The target is a TlpA family protein disulfide reductase from Sporichthya.

Target sequence: MSALAFSLVACGTKDGPVTPGGEDGFISGDGTVTILSPDERGDPIELAGPKIGGGTIDLAAYRGKVVLINVWGSWCAPCREEAPYLQAAWDQAGSSGDVQFLGLNTKDDAAGAAEAFERRFGITYPSLDDDNGSLLLTFRRTIPPQAIPSTLVLDRQGRVAARIIGPGSRGTFVGLVDRIRSEA

Starting binder: DDDDELYNEYWNYFFRMVKETDDYEIRLDYAAQAYYLKPEKEKVDKLKKYVDEEDFEEYLEYMKKFFER

This is the structural model for those sequences.
Amino acid sequence: MSALAFSLVACGTKDGPVTPGGEDGFISGDGTVTILSPDERGDPIELAGPKIGGGTIDLAAYRGKVVLINVWGSWCAPCREEAPYLQAAWDQAGSSGDVQFLGLNTKDDAAGAAEAFERRFGITYPSLDDDNGSLLLTFRRTIPPQAIPSTLVLDRQGRVAARIIGPGSRGTFVGLVDRIRSEA
Amino acid sequence: DDDDELYNEYWNYFFRMVKETDDYEIRLDYAAQAYYLKPEKEKVDKLKKYVDEEDFEEYLEYMKKFFER
């Protein structure tokens, strides 16, 4: 009687995949993700202003890079929920040199609150300081000023190429950035 | 117009999140954002089904400085 080892069976059939593969690369979650084809994109965004912690940020300095802009406030509960995922996405996507993450800190009214938020969540990408909300109006055709968090991805020419409504996941942030950076 | 469509799109998202979010503080935040996008009575009445009315009114007053139109 030959010992035919016909399948160890139980392992193969009961161990169905638990972690979705492609969804980490580009996941909408249950937020709304919009991606614009290049011919649907508007003019390059022109925006400059003070940086939290001192100095300035000018988006023109980032032409040639894909830029993720996250609109946030320390007072915003869903912003706190997504902050670790943004930092993880920055750790993953930011090392290549052709990607930059920026925050747009809007309407924080307590001295030091934005800096405390950044320390709490270990945020290492810079943020524009938009304490009165005037810089956010640059995006008023894409983001209602009352609606945060929101995230935009700008293409290498500085045009709005994608938007995430509400908090996102690491997979969605990385996936959108990768999609836009892979364009011609 | 484009503003109304944009605000409807965001309101629909925030209202869905009000219905789906288990963390009460985060649900209140979503409800407050939905209110300041569309303070119409019919929409506000929908939000109030998912948050305590007194908590919601107090939270809206606290958040007013961040969301004034």

Every structure and binding outcome here comes from computation, with nothing measured.

Problem: The starting binder is the first baseline, the running best against which each design is compared. Its Phe66, in helix 4, rests on target Trp75 and makes a backbone hydrogen bond to target Lys107. What does the swap F66Y do?

Solution: Predicted affinity is essentially unchanged, so the baseline stays. Tyr66 keeps both interactions and also packs against Lys107. The shared aromatic ring probably does the work, with the hydroxyl adding little.

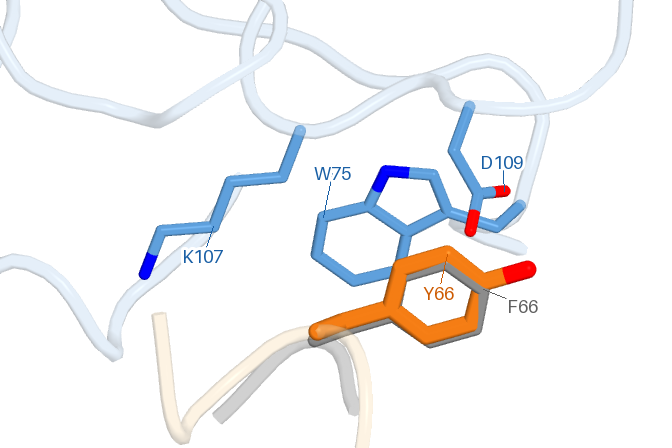
F66Y near target Trp75, Lys107 and Asp109, with the old side chain gray, the new one orange and target residues blue. Here and below, any dashes link polar atoms that lie close in one sampled model; the text goes by what most predictions agree on, which may be fewer bonds.

Problem: Binder Tyr10, in helix 1, lies against target Ile143, Pro144, Ala147, Arg163 and Ile165 and hydrogen-bonds to Ser150. Binder Phe67, in helix 4, touches target Trp75 and Gln146. How does Y10L/F67Y fare?

Solution: It is a far poorer predicted binder and is dropped. The complex cannot be modelled with confidence. Leucine lacks the reach and hydroxyl of Tyr10, a plausible cause, but either swap could be responsible.

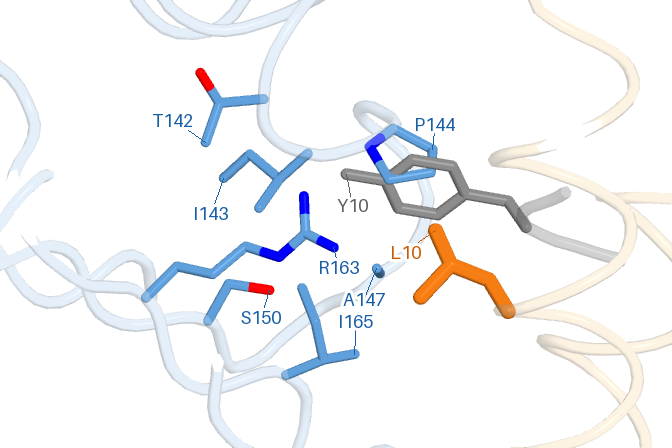
Y10L amid target Ile143, Pro144, Ala147, Ser150, Arg163 and Ile165.

Problem: Binder Leu37, in helix 2, sits on target Pro144 and Ala147. What follows from L37Q?

Solution: Predicted binding holds about level, and Leu37 stays. Gln37 keeps Pro144, loses Ala147 and hydrogen-bonds to the backbone of target Gln146, while binder Tyr7 loses its own bond to that residue. The gains and losses may cancel.

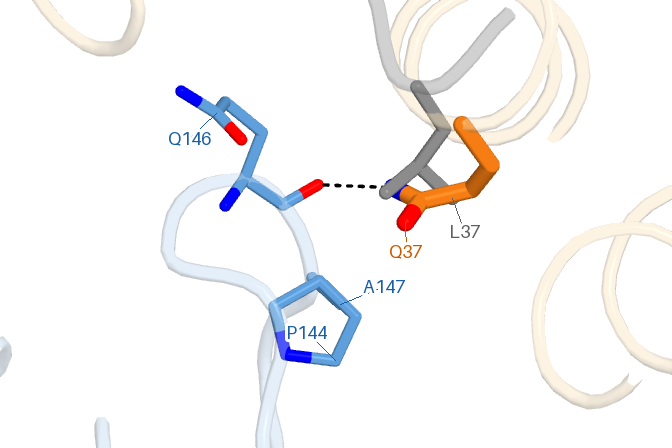
L37Q beside target Pro144, Gln146 and Ala147.

Problem: Binder Tyr10 and Leu37 both touch Pro144 and Ala147 in a target loop. What happens with Y10L/L37N?

Solution: Predicted affinity falls sharply, no reliable binding arrangement emerges, and the pair is discarded. Suspicion rests on Y10L, common to both large losses, especially as position 37 tolerates a polar glutamine. Neither swap is tested alone, however.

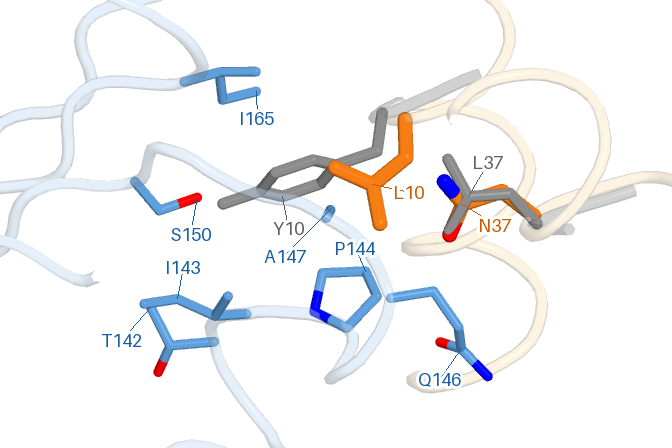
Y10L/L37N laid onto the earlier design's pose, near target Pro144, Ala147, Ser150 and Ile165.

Problem: Binder Phe67 packs against target Trp75 and Gln146. What is the effect of F67L?

Solution: This design is predicted to bind more tightly and becomes the baseline. Leu67 keeps both partners, binder Leu37 now reaches target Gln146, and binder Arg16 stops packing against target Asp30. A smaller hydrophobic side chain may fit more comfortably, though the contacts do not clearly explain the gain.

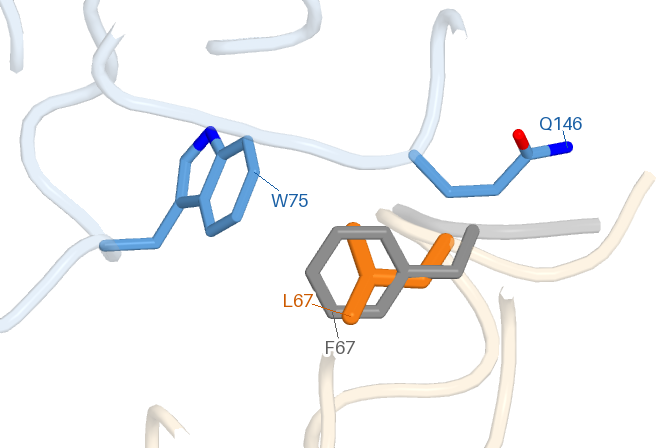
F67L next to target Trp75 and Gln146.

Problem: Now beside Leu67, binder Phe66 still meets target Trp75 and Lys107. How does F66Y do in this setting?

Solution: The swap is predicted to be harmless but no real help, so the baseline stands. Tyr66 again adds packing on Lys107. Binder Lys65 gains a salt bridge to target Asp109 and binder Tyr10 a hydrogen bond to the target's Thr142 backbone, while binder Leu37 loses target Ala147. Extra contacts need not raise predicted affinity.

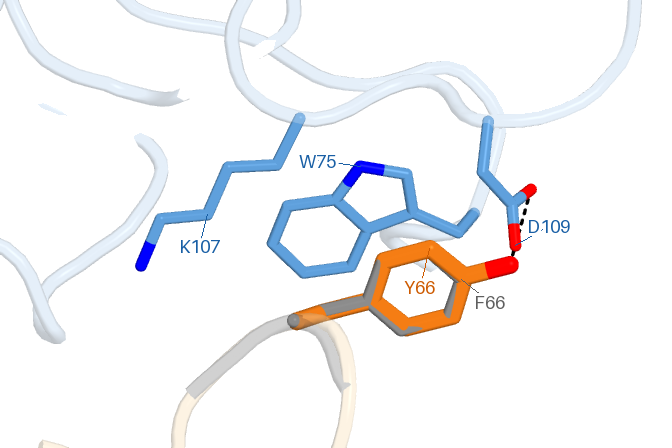
F66Y near target Trp75, Lys107 and Asp109, with the old binder laid onto the new pose.

Problem: Binder Glu9, in helix 1, forms a salt bridge with Arg163 and touches Ile165, both on a target strand. What does E9W bring?

Solution: It is predicted to destabilize the complex severely and is rejected. Trp9 loses both partners and touches target Gly31 instead. Binder Tyr10 also loses target Ile143, Ser150 and Arg163. The bulky, uncharged ring cannot replace the salt bridge and seems to unseat its neighbor too.

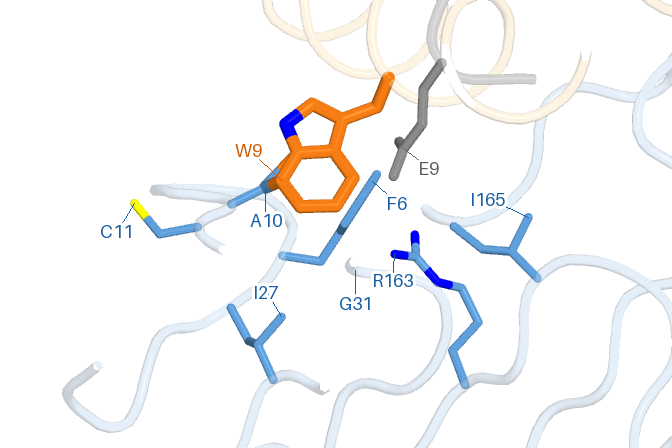
E9W with target Gly31, Arg163 and Ile165 among the surrounding residues.

Problem: Binder Tyr36, in helix 2, only grazes target Gln146. Does Y36F make a difference?

Solution: Predicted affinity hardly moves, and Tyr36 is retained. Phe36 packs against Gln146, suggesting that either ring suits this spot and the hydroxyl is dispensable.

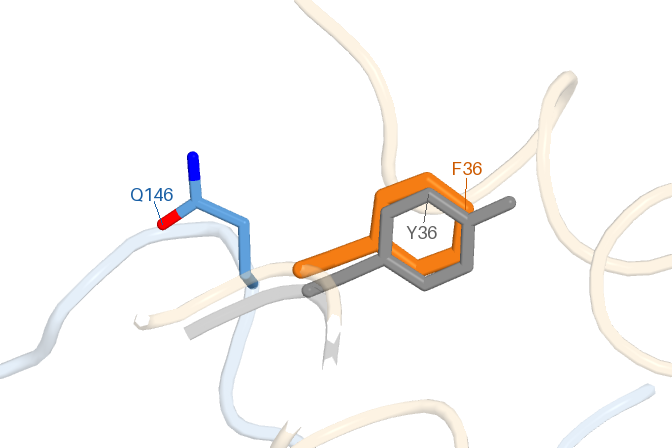
Y36F alongside target Gln146.

Problem: Binder Ile26, in helix 2, leans on Glu81 in a target helix. How does I26A compare?

Solution: It is predicted to bind more weakly and is set aside. Ala26 has no lasting contact with the target, probably because a methyl group is too short to span the gap.

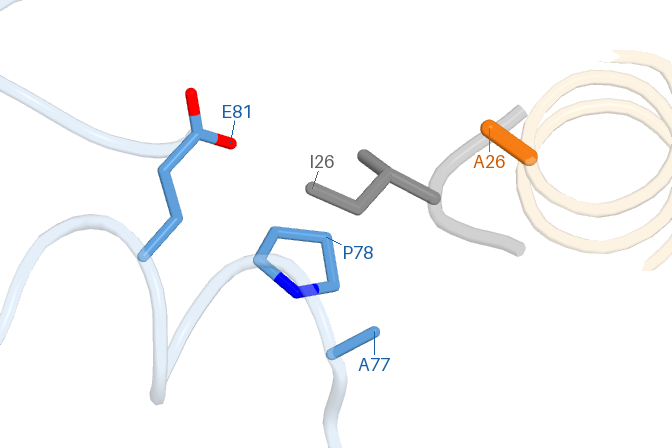
I26A facing target Ala77, Pro78 and Glu81.

Problem: Binder Ile26 touches target Glu81, and binder Phe66 meets target Trp75 and Lys107. What comes of I26L/F66Y?

Solution: Predicted affinity rises, and both swaps enter the baseline. Leu26 covers target Ala77 and Pro78 as well as Glu81, and Tyr66 keeps the contacts of Phe66. Binder Tyr36 settles against target Gln146, while binder Tyr30 loses target Pro167. Since F66Y alone makes little difference, the likelier source is leucine, whose branching farther from the backbone may suit this nonpolar patch. I26L is not tested alone, so the pairing could matter.

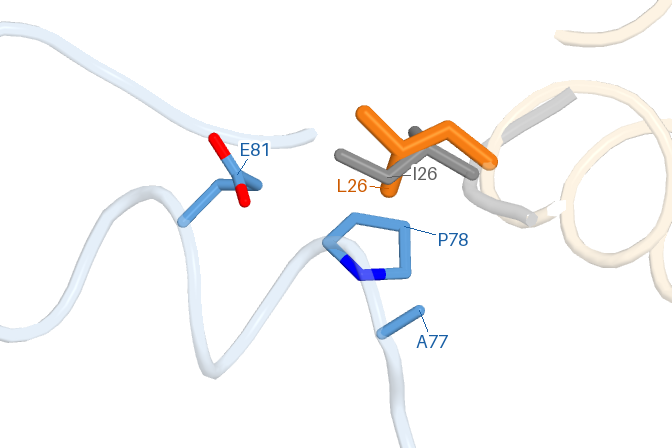
I26L against target Ala77, Pro78 and Glu81.

Problem: Binder Asp4, in helix 1, and Lys46, in helix 3, make no sustained contact with the target. What does D4E/K46L do?

Solution: The design is about as good a predicted binder as the baseline, which stays. Neither new side chain engages the target, which probably explains the lack of effect.

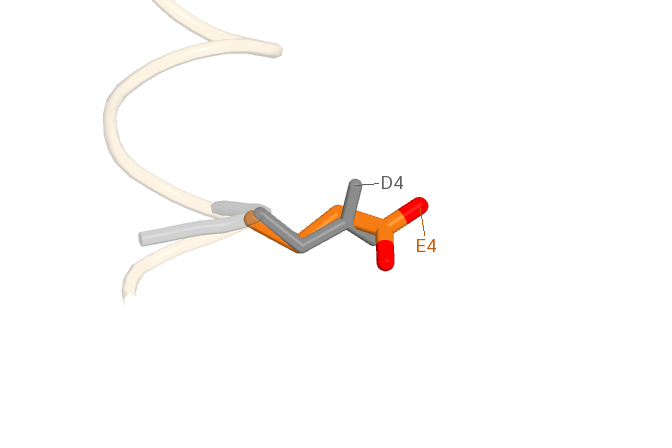
D4E with the old binder laid onto the new pose and no target residue close enough to draw.

Problem: Binder Lys46 lies away from the interface. What about K46L alone?

Solution: The swap is predicted to be neutral and is not kept. Leu46 is also clear of the target, so trading charge for a hydrophobic group apparently offers the interface nothing.

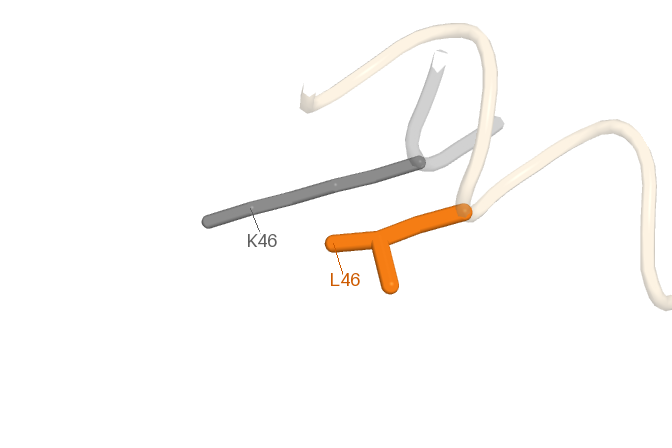
K46L, with no target residue near enough to show.

Problem: Binder Asp4 has no regular target partner. And D4E alone?

Solution: Predicted binding is much the same, and Asp4 remains. Glutamate keeps the charge and adds a little length but still finds no partner. The paired design therefore does not seem to hide opposing effects.

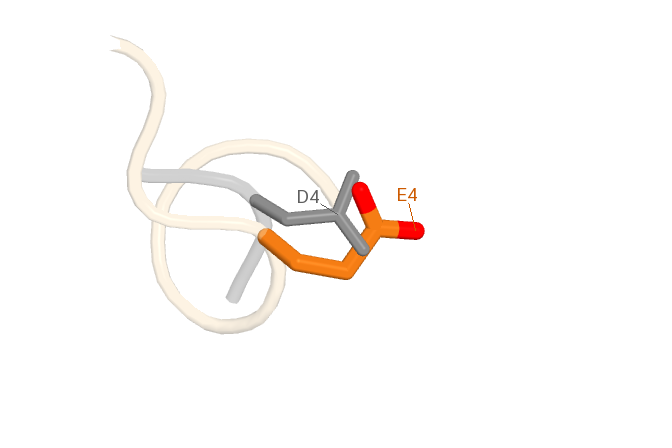
D4E, with no target residue within drawing range.

Problem: Binder Tyr30, in helix 2, rests on target Pro78. How does the complex respond to Y30E?

Solution: The swap is predicted to be very harmful and is rejected. Glu30 makes no steady target contact. Binder Asp29 loses its hydrogen bond to the target's Ala77 backbone, and binder Tyr36 leaves target Gln146. Aromatic rings pack well on proline, and a carboxylate there probably loosens the hold of helix 2 more broadly.

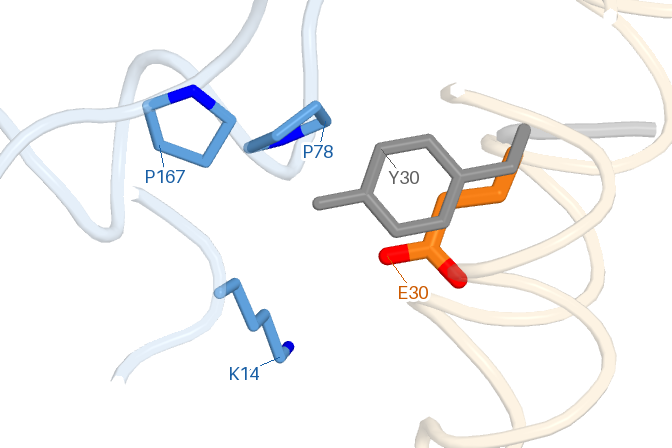
Y30E near target Pro78 and Pro167.

Problem: Binder Asp2, at the start of helix 1, has no stable target contact. What does D2M change?

Solution: Predicted affinity stays about where it is, as does the baseline. Met2 reaches target Arg140, and binder Glu25 gains contact with target Ala77. A flexible side chain at the chain's end may be too exposed to contribute much.

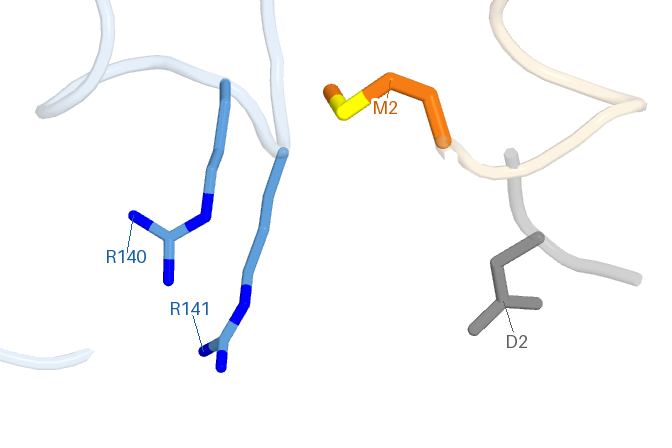
D2M near target Arg140 and Arg141, with the old binder laid onto the new pose.

The best design overall carries I26L/F66Y/F67L. It is a far better predicted binder than the start, with a confidently modelled interface.

Final binder: DDDDELYNEYWNYFFRMVKETDDYELRLDYAAQAYYLKPEKEKVDKLKKYVDEEDFEEYLEYMKKYLER

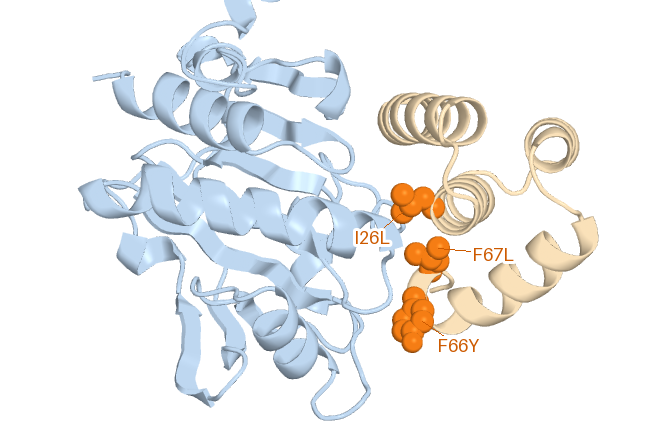
The whole final complex, with the target pale blue, the binder pale orange and the changed side chains as orange spheres.

On binder helix 1, the predictions favor an acidic Glu9 paired with target Arg163. They also favor keeping Tyr10, which spans the target's Ile143 to Ala147 loop and Ile165 and bonds to Ser150, though that evidence comes from paired swaps.

On helix 2, they favor leucine at 26 and an aromatic ring at 30, over the target's Ala77 and Pro78 patch. Binder Glu25, Asp29 and Gln33, never varied, supply polar links to target Arg80 and the backbones of Ala77 and Ile148. On helix 4, target Trp75 is best served by leucine at 67 and either phenylalanine or tyrosine at 66.

Binder positions 36 and 37 allow some latitude, and the swaps at 2, 4 and 46 bring no predicted gain. The predictions argue against a bulky uncharged residue at 9, a very small one at 26, a negative charge at 30 and, probably, losing the tyrosine at 10.